An aspartate ends a run of three acidic residues in one loop of our target, an orphan protein from Gammaproteobacteria. Nearby, a strand and a helix offer a hydrophobic surface built around two phenylalanines. The binder is an antibody Fv. Every structure and binding outcome here comes from modeled complexes, and none is measured.

Target: MELYKQEFGQNFDLGFDFKDHPYLIDKSWHNDQCPSFYFKVGEQYYVLWVDYADVEQREEDTPRYVIVEAINEGTSELPEVYAGGGKIVFECEGYTDLKLFLACSQQSHVTH

Starting binder: VH: QVQLVQSGAEVKKPGASVKVSCKASGYDFDKRPMHWVRQAPGQGLEWMGETRSKINLKTYNEKFKGKATMTRDTSTSTAYMELSSLRSEDTAVYYCTIRQYSDEPRVYWGQGTLVTVSS VL: DIVMTQTPLSLSVTPGQPASISCRSSQSLFSPFLTLAIEWYLQKPGQSPKLLIYKASNRASGVPDRFSGSGSGTDFTLKISRVEAEDVGVYYCFQRFGSDITFGQGTKLEIK

In silico complex, binder last:
Amino acid sequence: MELYKQEFGQNFDLGFDFKDHPYLIDKSWHNDQCPSFYFKVGEQYYVLWVDYADVEQREEDTPRYVIVEAINEGTSELPEVYAGGGKIVFECEGYTDLKLFLACSQQSHVTH
Amino acid sequence: QVQLVQSGAEVKKPGASVKVSCKASGYDFDKRPMHWVRQAPGQGLEWMGETRSKINLKTYNEKFKGKATMTRDTSTSTAYMELSSLRSEDTAVYYCTIRQYSDEPRVYWGQGTLVTVSS
Amino acid sequence: DIVMTQTPLSLSVTPGQPASISCRSSQSLFSPFLTLAIEWYLQKPGQSPKLLIYKASNRASGVPDRFSGSGSGTDFTLKISRVEAEDVGVYYCFQRFGSDITFGQGTKLEIK
């Protein structure tokens, strides 16, 4: 069972199929607001926060998907990725926009 | 109804500091980020930074890091922006602003606070 | 940092005539997403700025349909089909790409 379901419940809805994004590493923890995943682009780490679909369950009235810059305080072999104090690089409500952003982030060049 | 009411105009000497307040009402203060924007006389708008109550996120425009300090007081629903080591170039109107998130966003601005820095 | 460059910086228009304001971003790396991040504001004399357009082309509530926004990639345009006396003020383009938030220099619209 996926870590985010262990930490936030078996029925937690990401709004997408996690298996479509194998580069996302689940770092979810039940003391956080919502599930979180880290990923890397070049040498830069990022954290994706996935909030509740229902705005009323969210702690802030902000978009469902938020991506922030993150720091690896561990090693490349044993990452310890933290997003606290990091810059927000993208946020959106719908998976369509998230999917496009993630796809562009995983490519080595930009296309129009 | 959503309101942002800012503190009154200030006149300061170079080297002093100033703290502008922004009292919010008509929404859940902790649920929305607060942004600060300045406008020098006859000039355009310049984003200074934002605070969010949750995840303890404060983001400053690089130009204002070490210069501006943005804080919140949930008990009074009041946000603060403090500028240190004031210079004549800091003479501006300072605005607080929030966005009500939705597919059709609504944006609310305070009335502005004129800070004048003169020797 | 993303720089938003507006042209023209000043515009003098006969009432009833069209007006067009351009906004260009200094970076294309996030060009598929700049459309989502682009807003236009009008600051009338003595007033706080007001949102006109969001996501490059969507009119905010209460904004007359003579205002339209367009653009993609790094180039965005605000058009006023027929300028009226109440349209006087300074128009700003604005990008909200995560925490990299910037305004254009502004375009002052005046009536001839």

H: and L: mark the binder's heavy and light chains, target residues have no prefix, and numbering is sequential along each chain. At the start, the heavy chain faces that aspartate, D61, while the light chain covers F90 and F101. Each variant builds on the running best and is compared with it.

## H:R52K and L:L36I

Relative to the starting design, H:R52K with L:L36I is predicted to disfavor complex formation. In CDR-H2, H:R52 lies against I88 and forms a salt bridge with E91, while L:L36 in CDR-L1 rests on D97. Lysine keeps the charge but lacks arginine's flat, multi-donor tip, and isoleucine branches closer to the backbone. Either could matter, but the variant has no reliable pose to inspect.

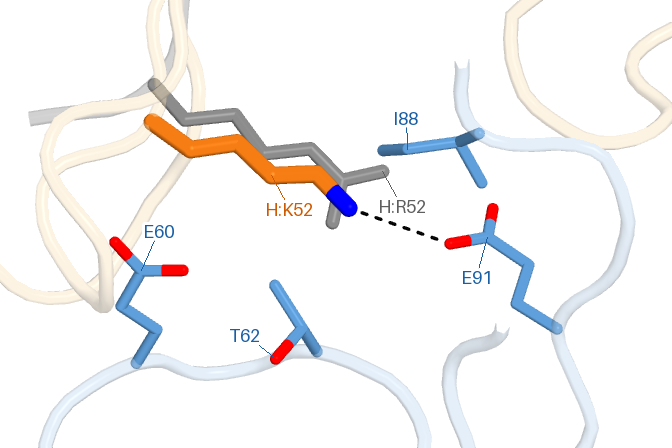
H:R52K near E60, T62, I88 and E91, with the old side chain gray, the new one orange and target residues blue. Dashes in these pictures mark polar contacts in a single prediction; some don't hold up in repeat predictions, and the text doesn't count them.

## H:D30E and L:L29R

Predicted binding after H:D30E and L:L29R is stronger. In CDR-H1, the longer glutamate grazes E59 as well as E60. In CDR-L1, the leucine only brushes V110, and its replacement finds no lasting partner. These contacts don't explain the gain. Both changes carry forward.

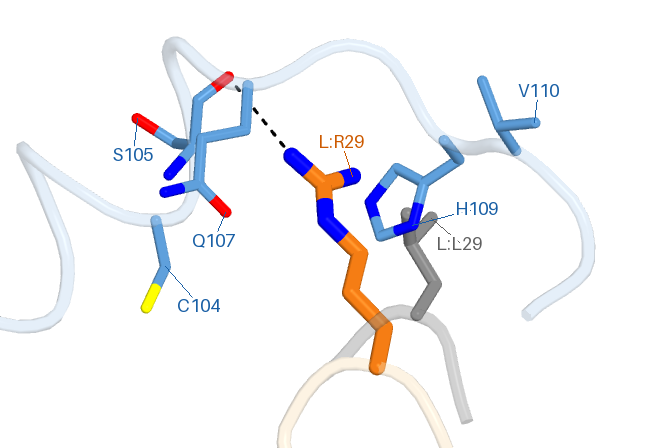
L:L29R beside C104, S105, Q107 and V110.

## H:L57V, L:R29S and L:F97M

With H:L57V, L:R29S and L:F97M, the modeled interaction is disfavored. H:L57 sits on I88, L:R29 has no stable contact, and L:F97 in CDR-L3 nestles against F90 and F101. A flexible methionine may suit that aromatic pair less well than a ring does, though the new pose is too uncertain to tell.

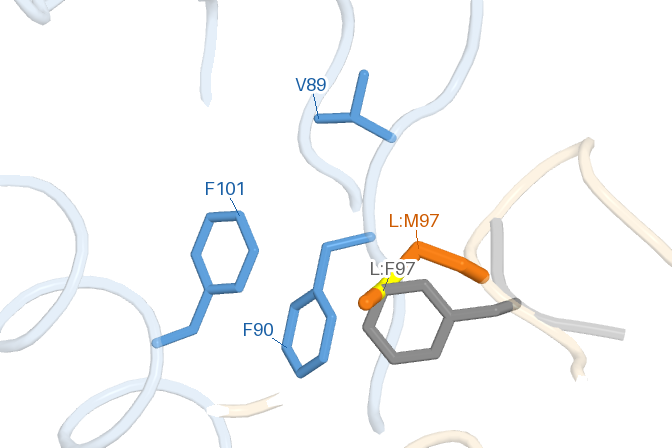
L:F97M with V89, F90 and F101.

## H:R32P, H:R52G and L:R29P

Think of H:R32P, H:R52G and L:R29P as a large predicted downgrade. H:R32 only skims D61 and L:R29 has no fixed partner, but glycine removes the side chain that reaches I88 and E91. Two new prolines could also distort their loops. No dependable pose emerges.

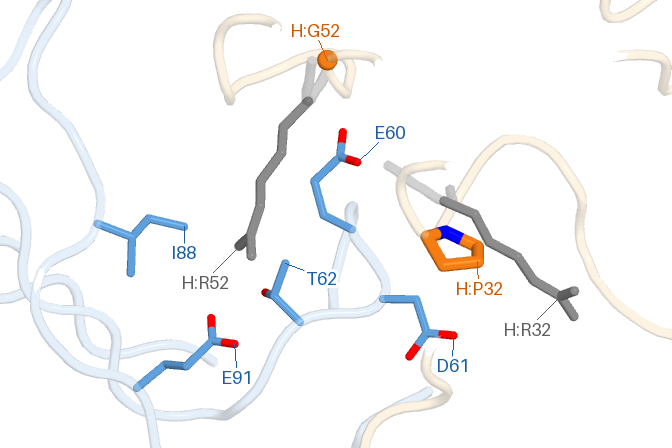
H:R52G and H:R32P near E60, D61, I88 and E91.

## H:Q100V and L:R96S

H:Q100V with L:R96S leaves the binder's computed hold looser. H:Q100 in CDR-H3 makes no consistent contact, whereas L:R96 in CDR-L3 supplies a second salt bridge to E91. Serine is short and neutral, so losing that bridge is a plausible cause, although the new pose is unresolved.

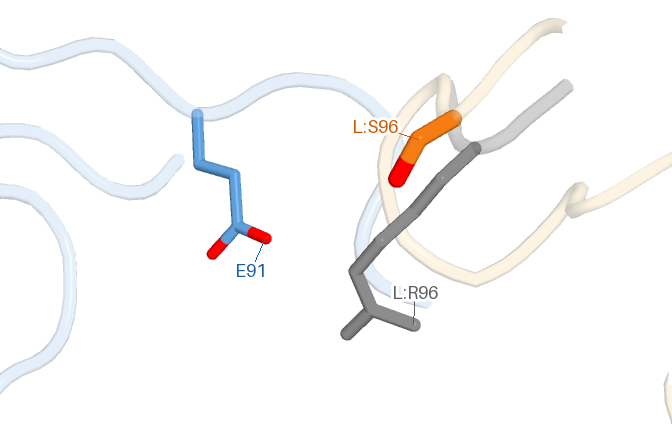
L:R96S opposite E91.

## L:F30L and L:G98A

Flag on L:F30L and L:G98A: possible affinity loss, by prediction. L:F30 meets F101 on the helix, and L:G98 skirts the I88–F90 stretch. Leucine gives up an aromatic face, and alanine adds a methyl where space may be tight. Without a trustworthy pose, both explanations remain guesses.

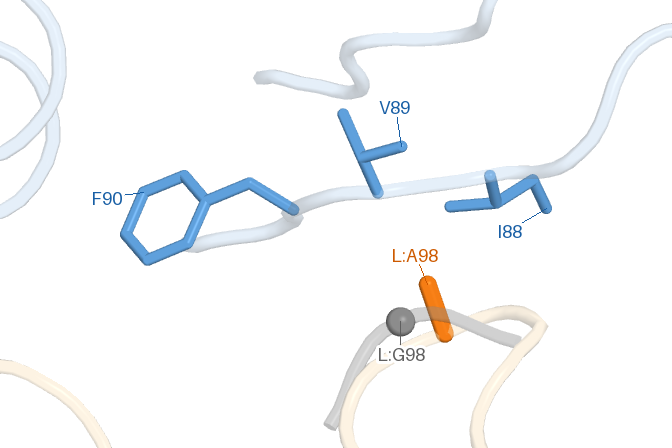
L:G98A alongside I88, V89 and F90.

## H:Q100A

Relative to the running best, H:Q100A seems to favor complex formation in the model. The glutamine has no regular partner, while alanine lightly touches D61. So faint a contact explains little, but a smaller side chain may let CDR-H3 settle against the acidic loop. The change is kept.

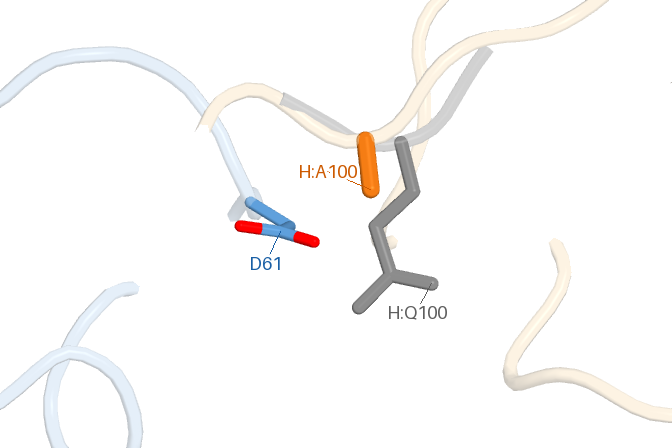
H:Q100A next to D61.

## H:K31R, H:R32Y and L:F33L

Binding after H:K31R, H:R32Y and L:F33L is predicted to be much stronger. H:R31 retains lysine's hydrogen bonds to the R58 and D61 backbones, adds one to the V55 backbone and leans on D61. H:Y32 lays a ring against D61, which the arginine only grazed. L:L33 keeps F90, L100 and F101, trading C104 for D97.

Elsewhere, the backbones of H:Y101 and H:S102 gain hydrogen bonds to D61, and H:S102 meets V55, while H:K54 loses a bond to T62 and L:S99 leaves K87. A closer wrap around the acidic loop may explain the gain, though no single change can take credit. All three carry forward.

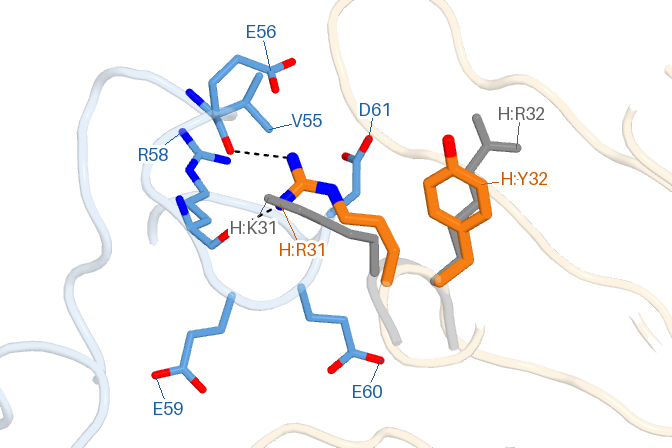
H:K31R and H:R32Y beside V55, R58, E60 and D61.

## H:L57V and L:A37G

Under H:L57V and L:A37G, interaction with the target is expected to be favored. The shorter valine gives up I88, and neither residue at L:37 in CDR-L1 holds a contact. The benefit may be indirect: H:R106 in CDR-H3 gains a salt bridge to D61, and H:A100 closes on D61 as H:Y101 leaves it. Both changes are kept, so the earlier setback involving H:L57V may reflect its companions or its background.

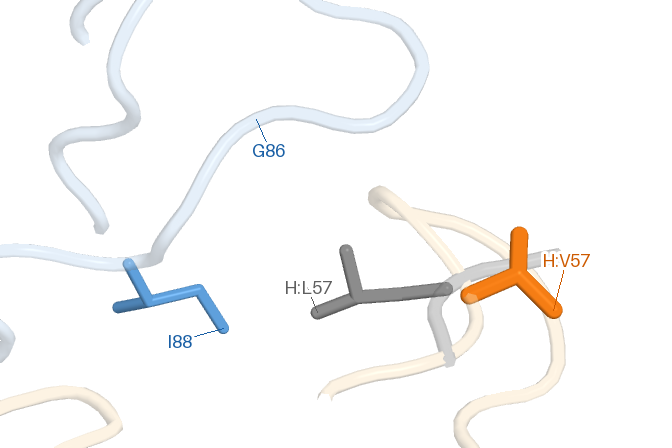
H:L57V near G86 and I88.

## H:Y101F and L:F97G

Think of H:Y101F with L:F97G as a major downgrade to predicted binding. H:F101 extends the tyrosine's contact with P63 to D61, T62 and E93. L:G97, however, abandons F90 and F101 and merely brushes E91. L:L33 also loses L100, and H:R106 its D61 bridge. Uncovering the hydrophobic patch probably outweighs the added contacts.

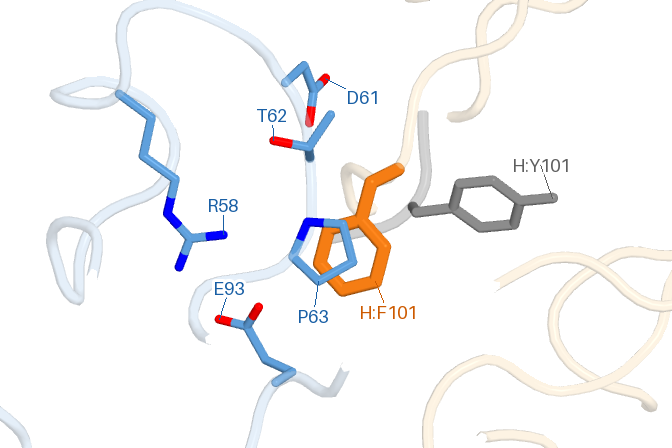
H:Y101F among D61, T62, P63 and E93.

## L:G98F

L:G98F leaves the predicted hold far looser. Where glycine skims I88 through E91, phenylalanine presses on V89, F101 and H112 and makes a backbone hydrogen bond with V89. But L:F97 loses F90, H:S102 loses V55 and its backbone bond to D61, and H:K65 approaches the like-charged K87. The ring appears to shift the binder at the expense of existing contacts.

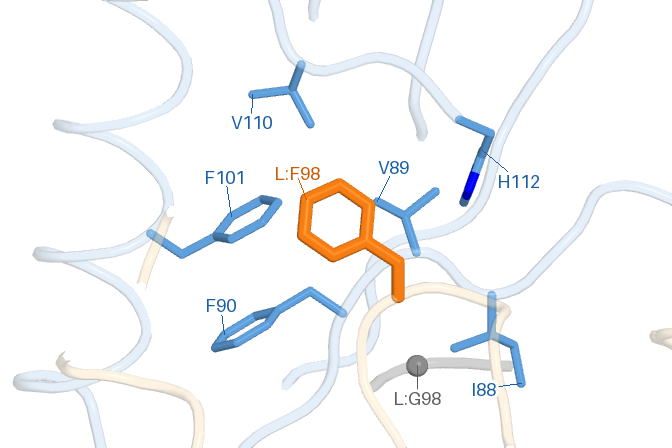
L:G98F with V89, F90, F101 and H112.

## H:S102Y, H:R106K and L:F30H

Flag on H:S102Y, H:R106K and L:F30H: possibly no real change in computed affinity. H:Y102 gives up serine's V55 contact and hydrogen bonds to D61, and H:K106 drops the D61 salt bridge. L:H30 keeps F101 but not C104. The contacts don't explain why these losses cost so little. The running best stands.

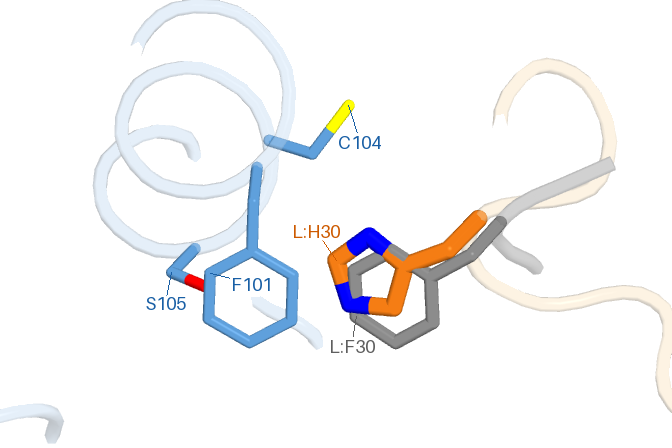
L:F30H facing F101, C104 and S105.

## H:R52Y, H:K54N and H:S102H

Relative to the running best, H:R52Y, H:K54N and H:S102H strongly disfavor the modeled complex. The binder adopts a different pose. H:Y52 lies on W49, A83 and G84 instead of T62, I88 and E91. H:N54 moves to G85 and G86, leaving lysine's Q33, D51 and E60 contacts, and H:H102 no longer holds V55 or D61. Removing two positive charges from CDR-H2 may unmoor it from this acidic surface.

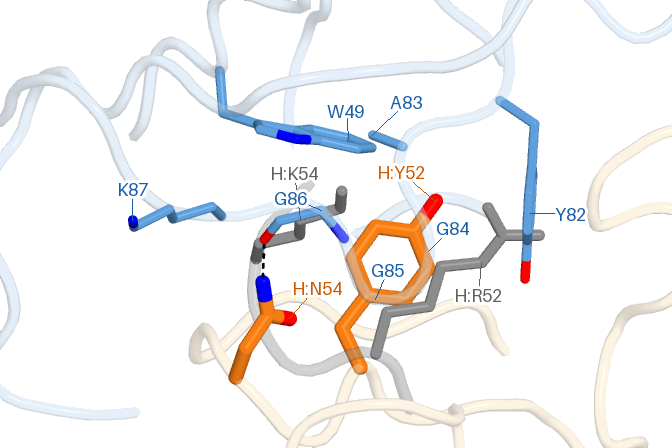
H:K54N and H:R52Y near W49, A83, G84, G85 and G86, with the old binder laid onto the new pose.

## H:A100I, H:S102P and H:R106K

Expected binding after H:A100I, H:S102P and H:R106K is weaker. Isoleucine loses alanine's contact with D61, proline has neither a hydroxyl nor a backbone NH to offer it, and lysine again makes no salt bridge. H:Y32 does gain a hydrogen bond to D61. Since similar losses were tolerated earlier, isoleucine's bulk or proline's rigidity may be the problem.

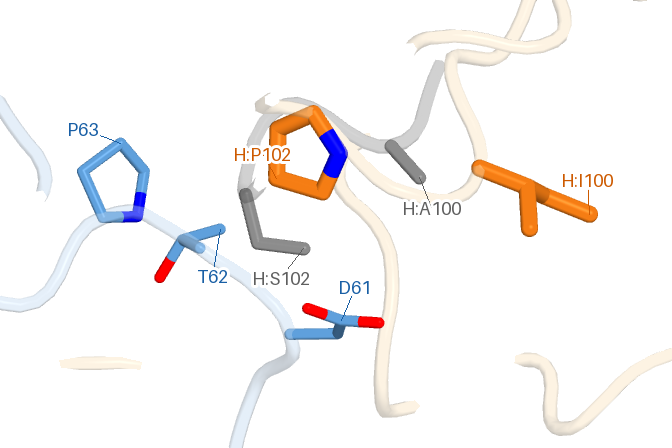
H:S102P and H:A100I by D61, T62 and P63, with the old binder laid onto the new pose.

## H:K54Y and L:S99M

With H:K54Y and L:S99M, the predicted interaction is essentially unaffected. Tyrosine loses the D51 salt bridge but keeps Q33, E60 and the backbone hydrogen bond to E60. Methionine loses serine's side-chain bond to I88, retains the backbone pairing and adds contact with K87. Those backbone bonds may explain the tolerance. Neither change is adopted.

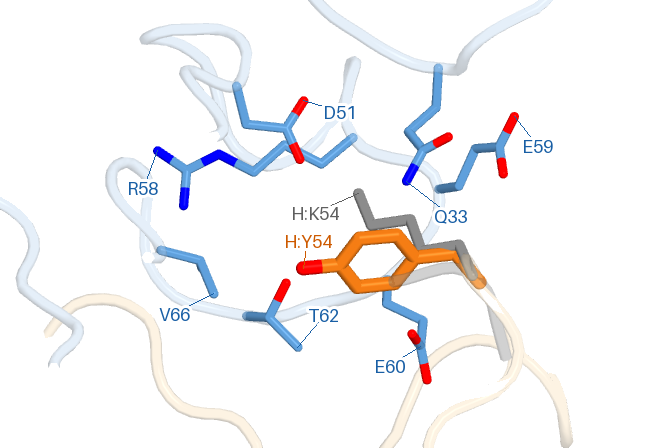
H:K54Y near Q33, D51 and E60.

## What the target wants

The best design carries H:D30E, H:K31R, H:R32Y, H:L57V, H:Q100A, L:L29R, L:F33L and L:A37G. It has a confidently modeled interface and is predicted to bind far better than the start.

Final binder: VH: QVQLVQSGAEVKKPGASVKVSCKASGYDFERYPMHWVRQAPGQGLEWMGETRSKINVKTYNEKFKGKATMTRDTSTSTAYMELSSLRSEDTAVYYCTIRAYSDEPRVYWGQGTLVTVSS VL: DIVMTQTPLSLSVTPGQPASISCRSSQSRFSPLLTLGIEWYLQKPGQSPKLLIYKASNRASGVPDRFSGSGSGTDFTLKISRVEAEDVGVYYCFQRFGSDITFGQGTKLEIK

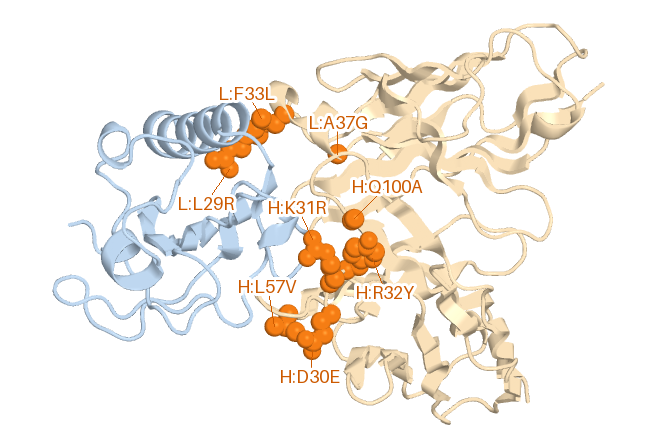
The final complex, with the target pale blue, the binder pale orange and side chains that differ from the start as orange spheres.

Around D61, the predictions favor a close wrap: arginine at H:31 bonding to the target's backbone, tyrosine at H:32 and a small residue at H:100. H:S102 and H:R106 add polar contacts but appear replaceable. At E91, they favor arginines at H:52 and L:96, since every variant replacing either fares worse, though always alongside other changes.

Over F90 and F101, the models prefer hydrophobic cover from L:F97, L:L33 and L:F30, with glycine at L:98. H:54 and L:99 seem more forgiving while their backbone bonds to E60 and I88 survive. The predictions argue against bulk at L:98, stripping the ring from L:97 and, less certainly, new prolines in the binding loops.